User: The target's chain ends in a phenylalanine, whose ring lies beside a helical 92-residue minibinder. The target is a DUF5666 domain-containing protein from Terriglobus, possibly just one domain of it.

Target sequence: MIRTLAFFALTLSATSVYAAQDVASAVVGSVKAIDRAGKVVVVDTKDGAEHTFHFTDKVAVHVGDDTRDASKDTLHGIDKGTVVAVHYTAKGGRETAHEIDRVGDKGLHVVKGTVKDVDHGARTISIDTGKGTVETLRMTGDATEDAARATGKGTEKAAKVTAYYTVDAGKKTAHFVEQAF

Starting binder: MTLEELVARILANPDKAAELLSPYLPDEVKEVLEKKNPSEKEVKKAYRELRKIEQQVAQAIAESGVPGAKDVIYKVYGVFNKFMPRLYDKLQ

The predicted pose of the binder on its target:
């Protein structure tokens, strides 16, 4: 009895650590407004929603393939009208962005196609572009969760996606994956 | 049925996620899914509502602290991936 109680207590501690993570969401849209002093960015998405994202100085920002730290000039290269992809969490009616990237023109590279394979452990995705090429990308942790959401278990084959990626020394890394229809 | 009850039932039997999620959807969303010719506005609204519910369910599963919660979340994503194409097929 005493040994069983100690075992259950240890098990509960391990379970509690696992339960602490928020599920991140992703959207793509156009910047409607930025308040850099107030640390707010408003994004209009293509499905007609408007998101008001709060951010901190820790927000990750990519504009093109530059992976340099931009902490001194948060959201540099992102202005009203810029098309962005945003990873955020939602708690208590507040949306907090932890990554905001410019996509398309002068931003992250774009690939569209049909998913051929997703390896969640290796964090890779293979996309058949329909033009005789298969693009294989590494994924960030958030992009891996995007891919899981976009492909789902049992529907990975034939799922249509758009991936947004950087290229560094020839290595392609997807930062966002969204479902395409 | 509440979100908490739904999540508890899905965690107890993940293979029944589709069976449990379908009746949980709001009547408005279910109506759009069954319409032959819904408007673009109706389809976009239903899509947004489905994505919101998906996030709420996934977040609640993640917060449950159950080992293997991520695999259950992936099954839930698979169910919603059957709903979403049905909506966009109506616009074509």
């Amino acid at each position: 009895m005493i040994r069983t109680l100690a075992f259950f207590a240890l098990t509960l501690s391990a379970t509690s650590v696992y339960a602490a993570q928020d599920v991140a969401s992703a959207v793509v849209g156009s910047v409607k407004a930025i308040d850099r002093a107030g640390k707010v960015v408003v994004v209009d998405t293509k499905d007609g929603a408007e998101h008001t994202f709060h951010f901190t100085d820790k927000v990750a920002v990519h504009v093109g393939d530059d992976t340099r730290d931009a902490s001194k000039d948060t959201l540099h290269g992102i202005d009203k009208g810029t098309v962005v992809a945003v990873h955020y969490t939602a708690k208590g009616g507040r949306e907090t962005a932890h990554e905001i990237d410019r996509v398309g023109d002068k931003g992250l590279h774009v690939v569209k196609g049909t998913v051929k394979d997703v390896d969640h452990g290796a964090r890779t995705i293979s996309i058949d572009t329909g033009k005789g090429t298969v693009e294989t990308l590494r994924m960030t942790g958030d992009a891996t969760e995007d891919a899981a959401r976009a492909t789902g278990k049992g529907t990975e084959k034939a799922a249509k996606v758009t991936a947004y990626y950087t290229v560094d020394a020839g290595k392609k890394t997807a930062h966002f994956v969204e479902q395409a229809f | 049925m509440t979100l908490e009850e739904l999540v508890a039932r899905i965690l107890a039997n993940p293979d029944k996620a589709a069976e449990l999620l379908s009746p949980y959807l709001p009547d408005e969303v279910k109506e759009v899914l069954e319409k032959k010719n819904p408007s673009e506005k109706e389809v976009k609204k239903a899509y947004r509502e489905l994505r919101k519910i998906e996030q709420q369910v996934a977040q609640a599963i993640a917060e449950s602290g159950v080992p293997g919660a991520k695999d259950v979340i992936y099954k839930v994503y698979g169910v919603f991936n059957k709903f979403m194409p049905r909506l966009y097929d109506k616009l074509q």

How are changes to the binder judged?

Expert: Structures and binding outcomes alike are computed, not measured in a lab. Each step is compared with the reference, the best design so far.

User: The first step is Q55D. In binder helix 4, Gln55 hydrogen-bonds to the target's Ser25. True or false: variant and reference bind about equally?

Expert: False; predicted binding is worse, and no reliable pose emerges. A shorter, charged side chain may suit this target strand poorly.

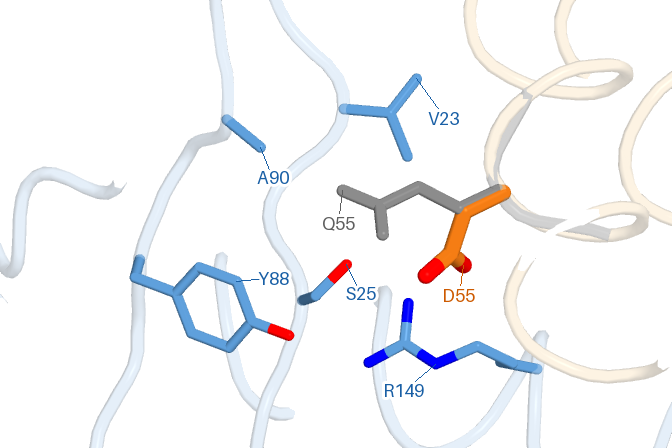
Q55D overlaid on the reference pose near Ser25, with the old side chain gray, the new one orange and target residues blue. Here and below, any dashes link polar atoms that lie close in one sampled model; only those that persist from model to model count as bonds in the text.

User: What do A69W, Y74M and Y77E do together? In binder helix 5, Ala69 has no steady contact, Tyr74 rests on the target's Ala148 and Lys153, and Tyr77 on Ala148 and Arg149.

Expert: Predicted binding becomes much weaker, with no dependable pose. Losing the rings probably strips packing from the target helix, though no change can be blamed individually.

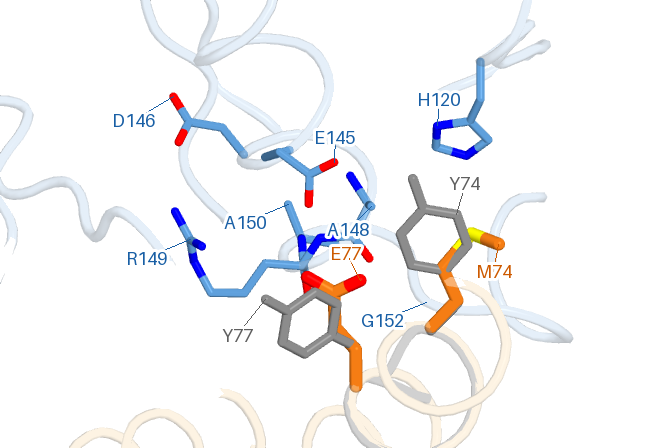
Y74M and Y77E overlaid on the reference pose near Ala148 and Arg149.

User: Does A69L, at that same contact-free position, improve the fit?

Expert: No, modelled binding is about unchanged. Leucine only grazes the target's Gln21, and binder Glu54 gains a salt bridge to Arg149. The reference stays.

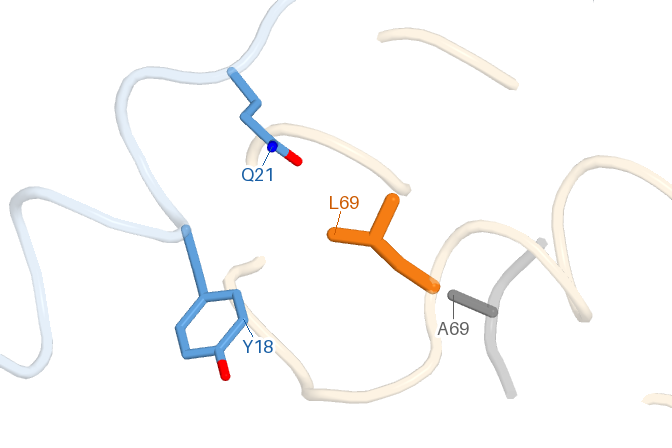
A69L near the target's Tyr18 and Gln21.

User: Does N81E help or harm? Binder Asn81, in helix 5, hydrogen-bonds to the target's Gln179 and the backbone of Arg149, Ala150 and Thr151.

Expert: It harms predicted binding and leaves the pose uncertain. An amide can donate hydrogen bonds to backbone carbonyls while a carboxylate cannot, which likely matters here.

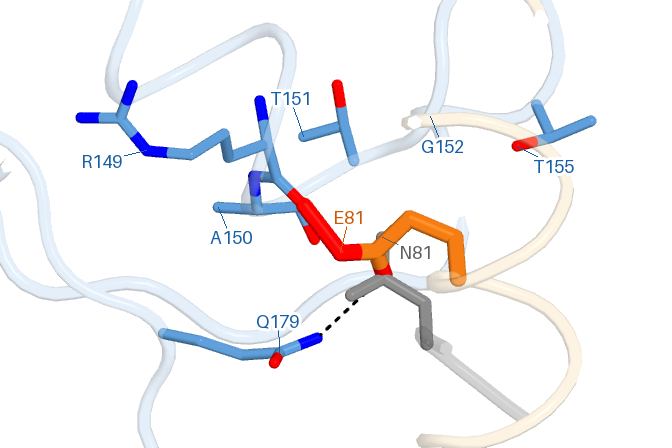
N81E near the target's Arg149, Ala150, Thr151 and Gln179.

User: Which way does binding move with A69S, replacing the noncontacting alanine?

Expert: The prediction stays about flat, so the reference stands. Serine finds no lasting partner either, suggesting this position is peripheral.

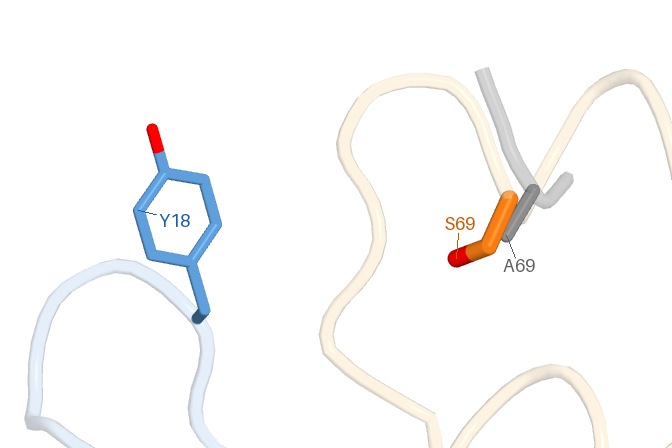
A69S near the target's Tyr18.

User: Binder Lys70, in helix 5, forms a salt bridge with the target's Glu145. Does K70N bind about as well as the reference?

Expert: No, it is predicted to bind worse, and its placement is unclear. Asparagine presumably lacks the reach and charge to pair with that glutamate.

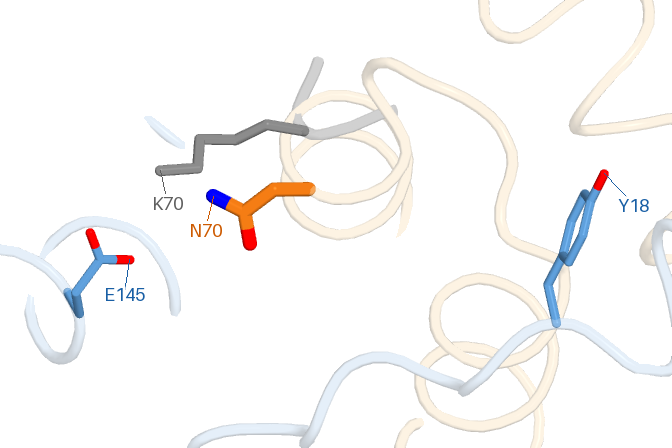
K70N near the target's Tyr18 and Glu145.

User: What follows from P85S? Binder Pro85, in helix 5, makes no consistent target contact.

Expert: Predicted binding becomes stronger, making this the reference. Serine brushes the target's Gln179 and binder Arg48 adds packing on Gly48, while Asn81 loses its bonds to Thr151 and Gln179. The contacts hardly explain the gain; removing proline may relax the helix.

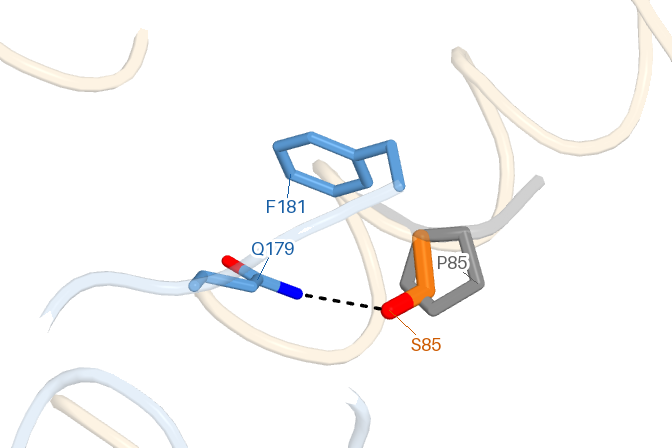
P85S near the target's Gln179 and Phe181.

User: Do R51E, Q59M and E63P improve complementarity? In binder helix 4, Arg51 now bonds to the target's Ala26 backbone, Gln59 bonds to Asp22 and the Val23 backbone, and Glu63 sits near the like-charged Asp22.

Expert: No, computed binding worsens sharply, with no trustworthy pose. Lost hydrogen bonds, charge reversal or a helix-disrupting proline could each contribute.

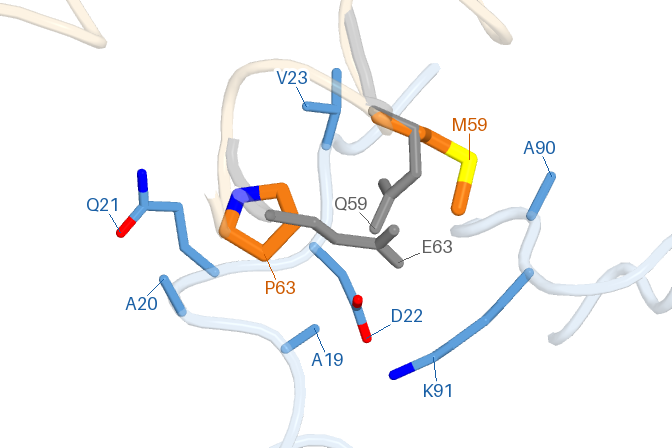
Q59M and E63P overlaid on the reference pose near Asp22 and Val23.

User: Is R48Y a help or a harm? Binder Arg48, in helix 4, bonds to the target's Asp47 backbone and lies against Asp47, Gly48 and Ala49.

Expert: A harm, in the prediction. The pose shifts, tyrosine settles on Thr45 and Gly48, and binder Leu91 replaces Met84 against the target's Phe181. Ring packing apparently cannot substitute for arginine's grip on this acidic loop.

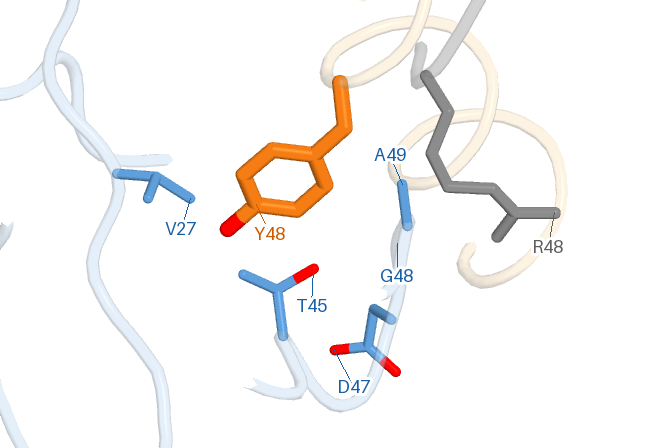
R48Y near the target's Thr45, Asp47 and Gly48.

User: Where does R51H take binding, given the arginine's bond to the target's Ala26 backbone?

Expert: Predicted binding goes down. Histidine bonds to the target's Tyr88 instead, and binder Asp71 gains a salt bridge to Lys153. Histidine is probably too short to reach the strand backbone.

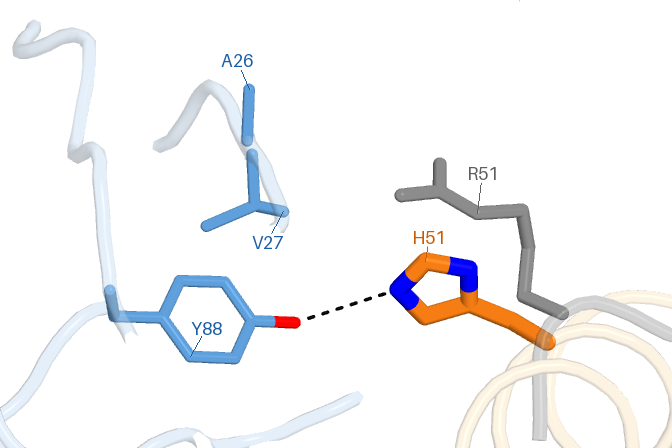
R51H near the target's Ala26, Val27 and Tyr88.

User: Binder Gly78, in helix 5, just grazes the target's Gly152. True or false: G78S binds about like the reference?

Expert: False; it is predicted to bind better and becomes the reference. The pose shifts, and serine lightly touches Gly152, Thr155 and Glu156. Binder Asn81 gains packing and a hydrogen bond with Glu156, while Glu54 leaves Arg149. Engaging this target loop plausibly explains the gain.

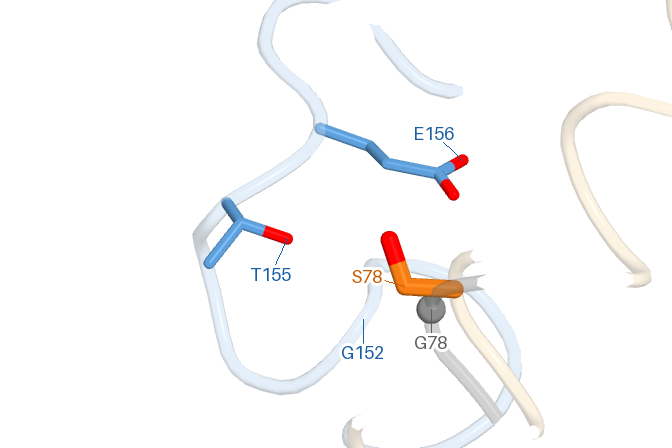
G78S near the target's Gly152, Thr155 and Glu156.

User: What is the consequence of Y77Q? Binder Tyr77 currently rests on the target's Arg149.

Expert: Predicted binding becomes far weaker, without a settled pose. A broad ring likely covers the arginine's long side chain in a way glutamine cannot.

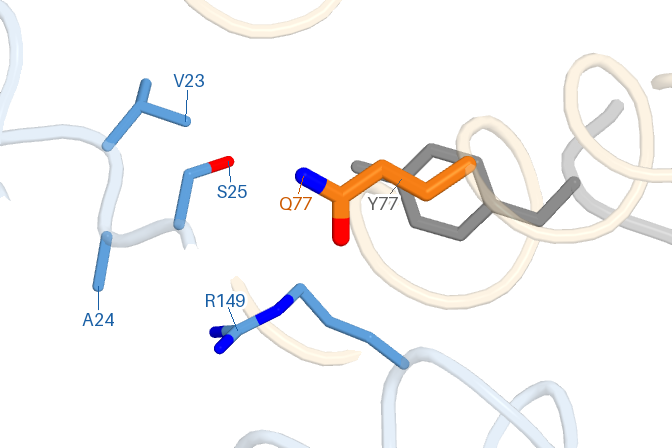
Y77Q near the target's Val23, Ser25 and Arg149.

User: Does R51N improve the fit? Binder Arg51 still bonds to the Ala26 backbone, and now sits near the target's like-charged Arg149.

Expert: No, modelled binding worsens greatly. Asparagine only skims Asp47 and Arg149; binder Lys44 loses the target's Lys46 and Asp47, and Gln55 loses Ser25. As with histidine, lost reach seems to outweigh any relief from repulsion.

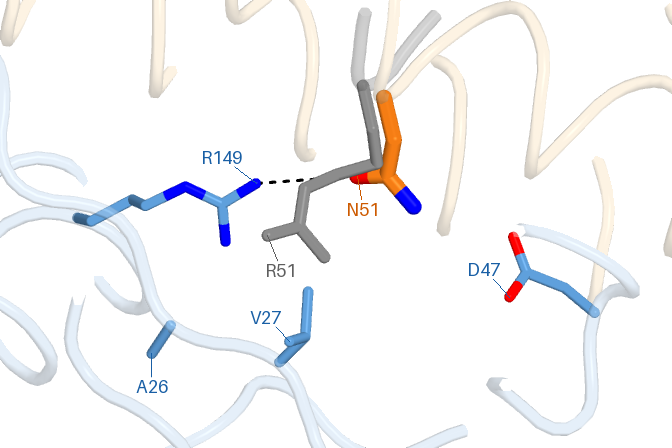
R51N near the target's Ala26, Asp47 and Arg149.

User: Do R51P, Q55E and Y88F help or harm? Binder Arg51 bonds to the Ala26 backbone, Gln55 to Ser25, and the binder's own Tyr88, in helix 5, leans on Phe181.

Expert: They harm predicted binding severely, and no convincing pose remains. Proline inside helix 4 is a suspect, but the separate effects, including that of Y88F, are unknown.

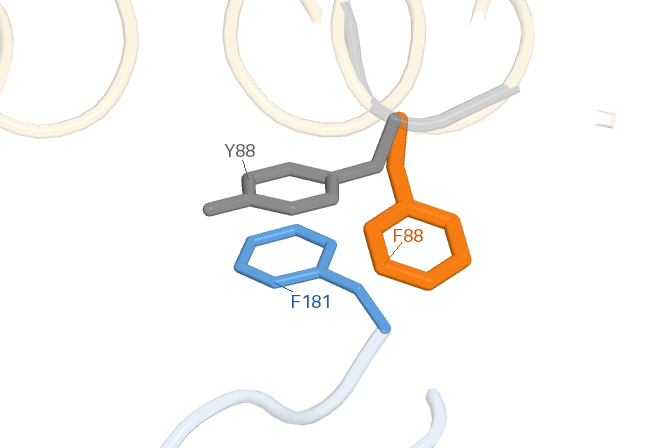
Y88F overlaid on the reference pose beside the target's Phe181.

User: Which direction does binding move with D89E? Binder Asp89, in helix 5, has no stable target contact.

Expert: Upward in the prediction, so it is carried forward. Glutamate has no stable contact either, leaving the gain unexplained by the interface, though it generally suits helices better than aspartate.

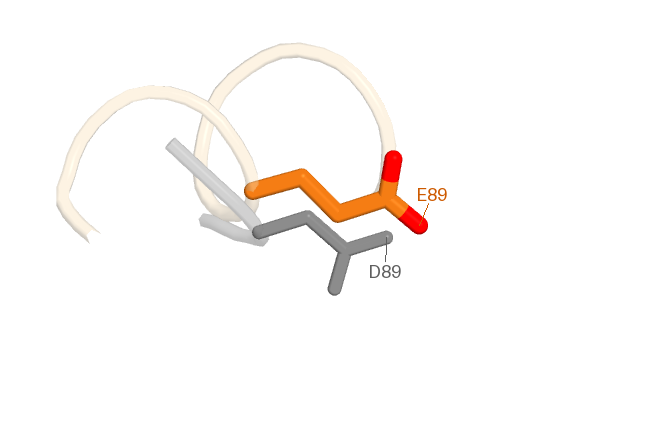
D89E, with no target residue close enough to draw.

User: Do I10L, A58V and M84K together bind about like the reference? Binder Ile10, in helix 1, has no regular target contact; Ala58, in helix 4, meets Val23; Met84, in helix 5, meets Phe181.

Expert: No, predicted binding is better, and all three are kept. Leu10 stays off the interface, Val58 packs against Val23, and Lys84 against Phe181. Binder Arg51 no longer crowds Arg149, while Gln55 loses Ser25 and Asp71 loses a salt bridge to Lys153. Fuller packing or less repulsion may help, but no single change can take the credit.

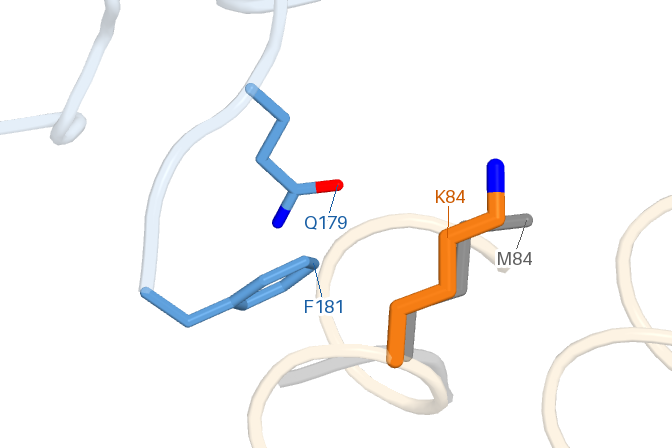
M84K near the target's Gln179 and Phe181.

User: Which design is best overall?

Expert: That last one, carrying I10L, A58V, G78S, M84K, P85S and D89E. It has a confidently modelled interface and is predicted to bind far better than the start.

Final binder: MTLEELVARLLANPDKAAELLSPYLPDEVKEVLEKKNPSEKEVKKAYRELRKIEQQVVQAIAESGVPGAKDVIYKVYSVFNKFKSRLYEKLQ

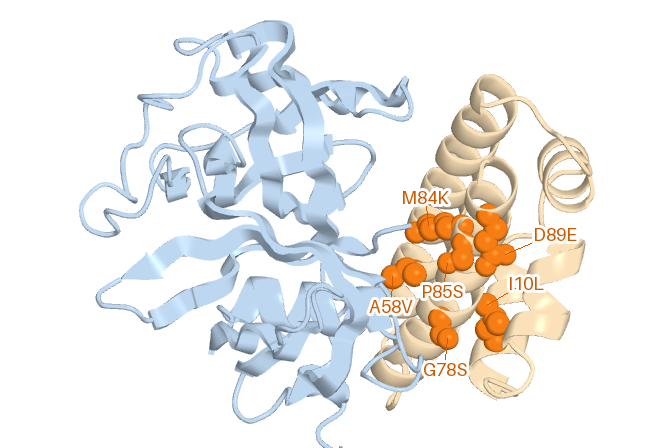
The final complex, with the target pale blue, the binder pale orange and side chains differing from the start as orange spheres.

User: What does this target want from a binder?

Expert: On binder helix 4, the predictions favor long hydrogen-bond donors: Arg48 for the target's Asp47 loop, and Arg51 for the Ala26 backbone and Tyr88. The best design also covers Val23 with Val58 and Gln59.

On helix 5, they favor a positive Lys70 opposite Glu145, an aromatic Tyr77 on Arg149, and an amide at Asn81 for the backbone of Arg149 and Ala150. Small, polar Ser78 and Ser85 bond to Glu156 and Gln179 in the final model. Tyr74 covers Glu145, Ala148 and Lys153, while Tyr47, Lys84 and Tyr88 surround Phe181, though none of these is tested alone.

The predictions argue against shortening binder residues 51 or 70, swapping Arg48 for tyrosine, removing the ring at 77, or placing acids at 55 or 81. Proline in either interface helix also looks best avoided.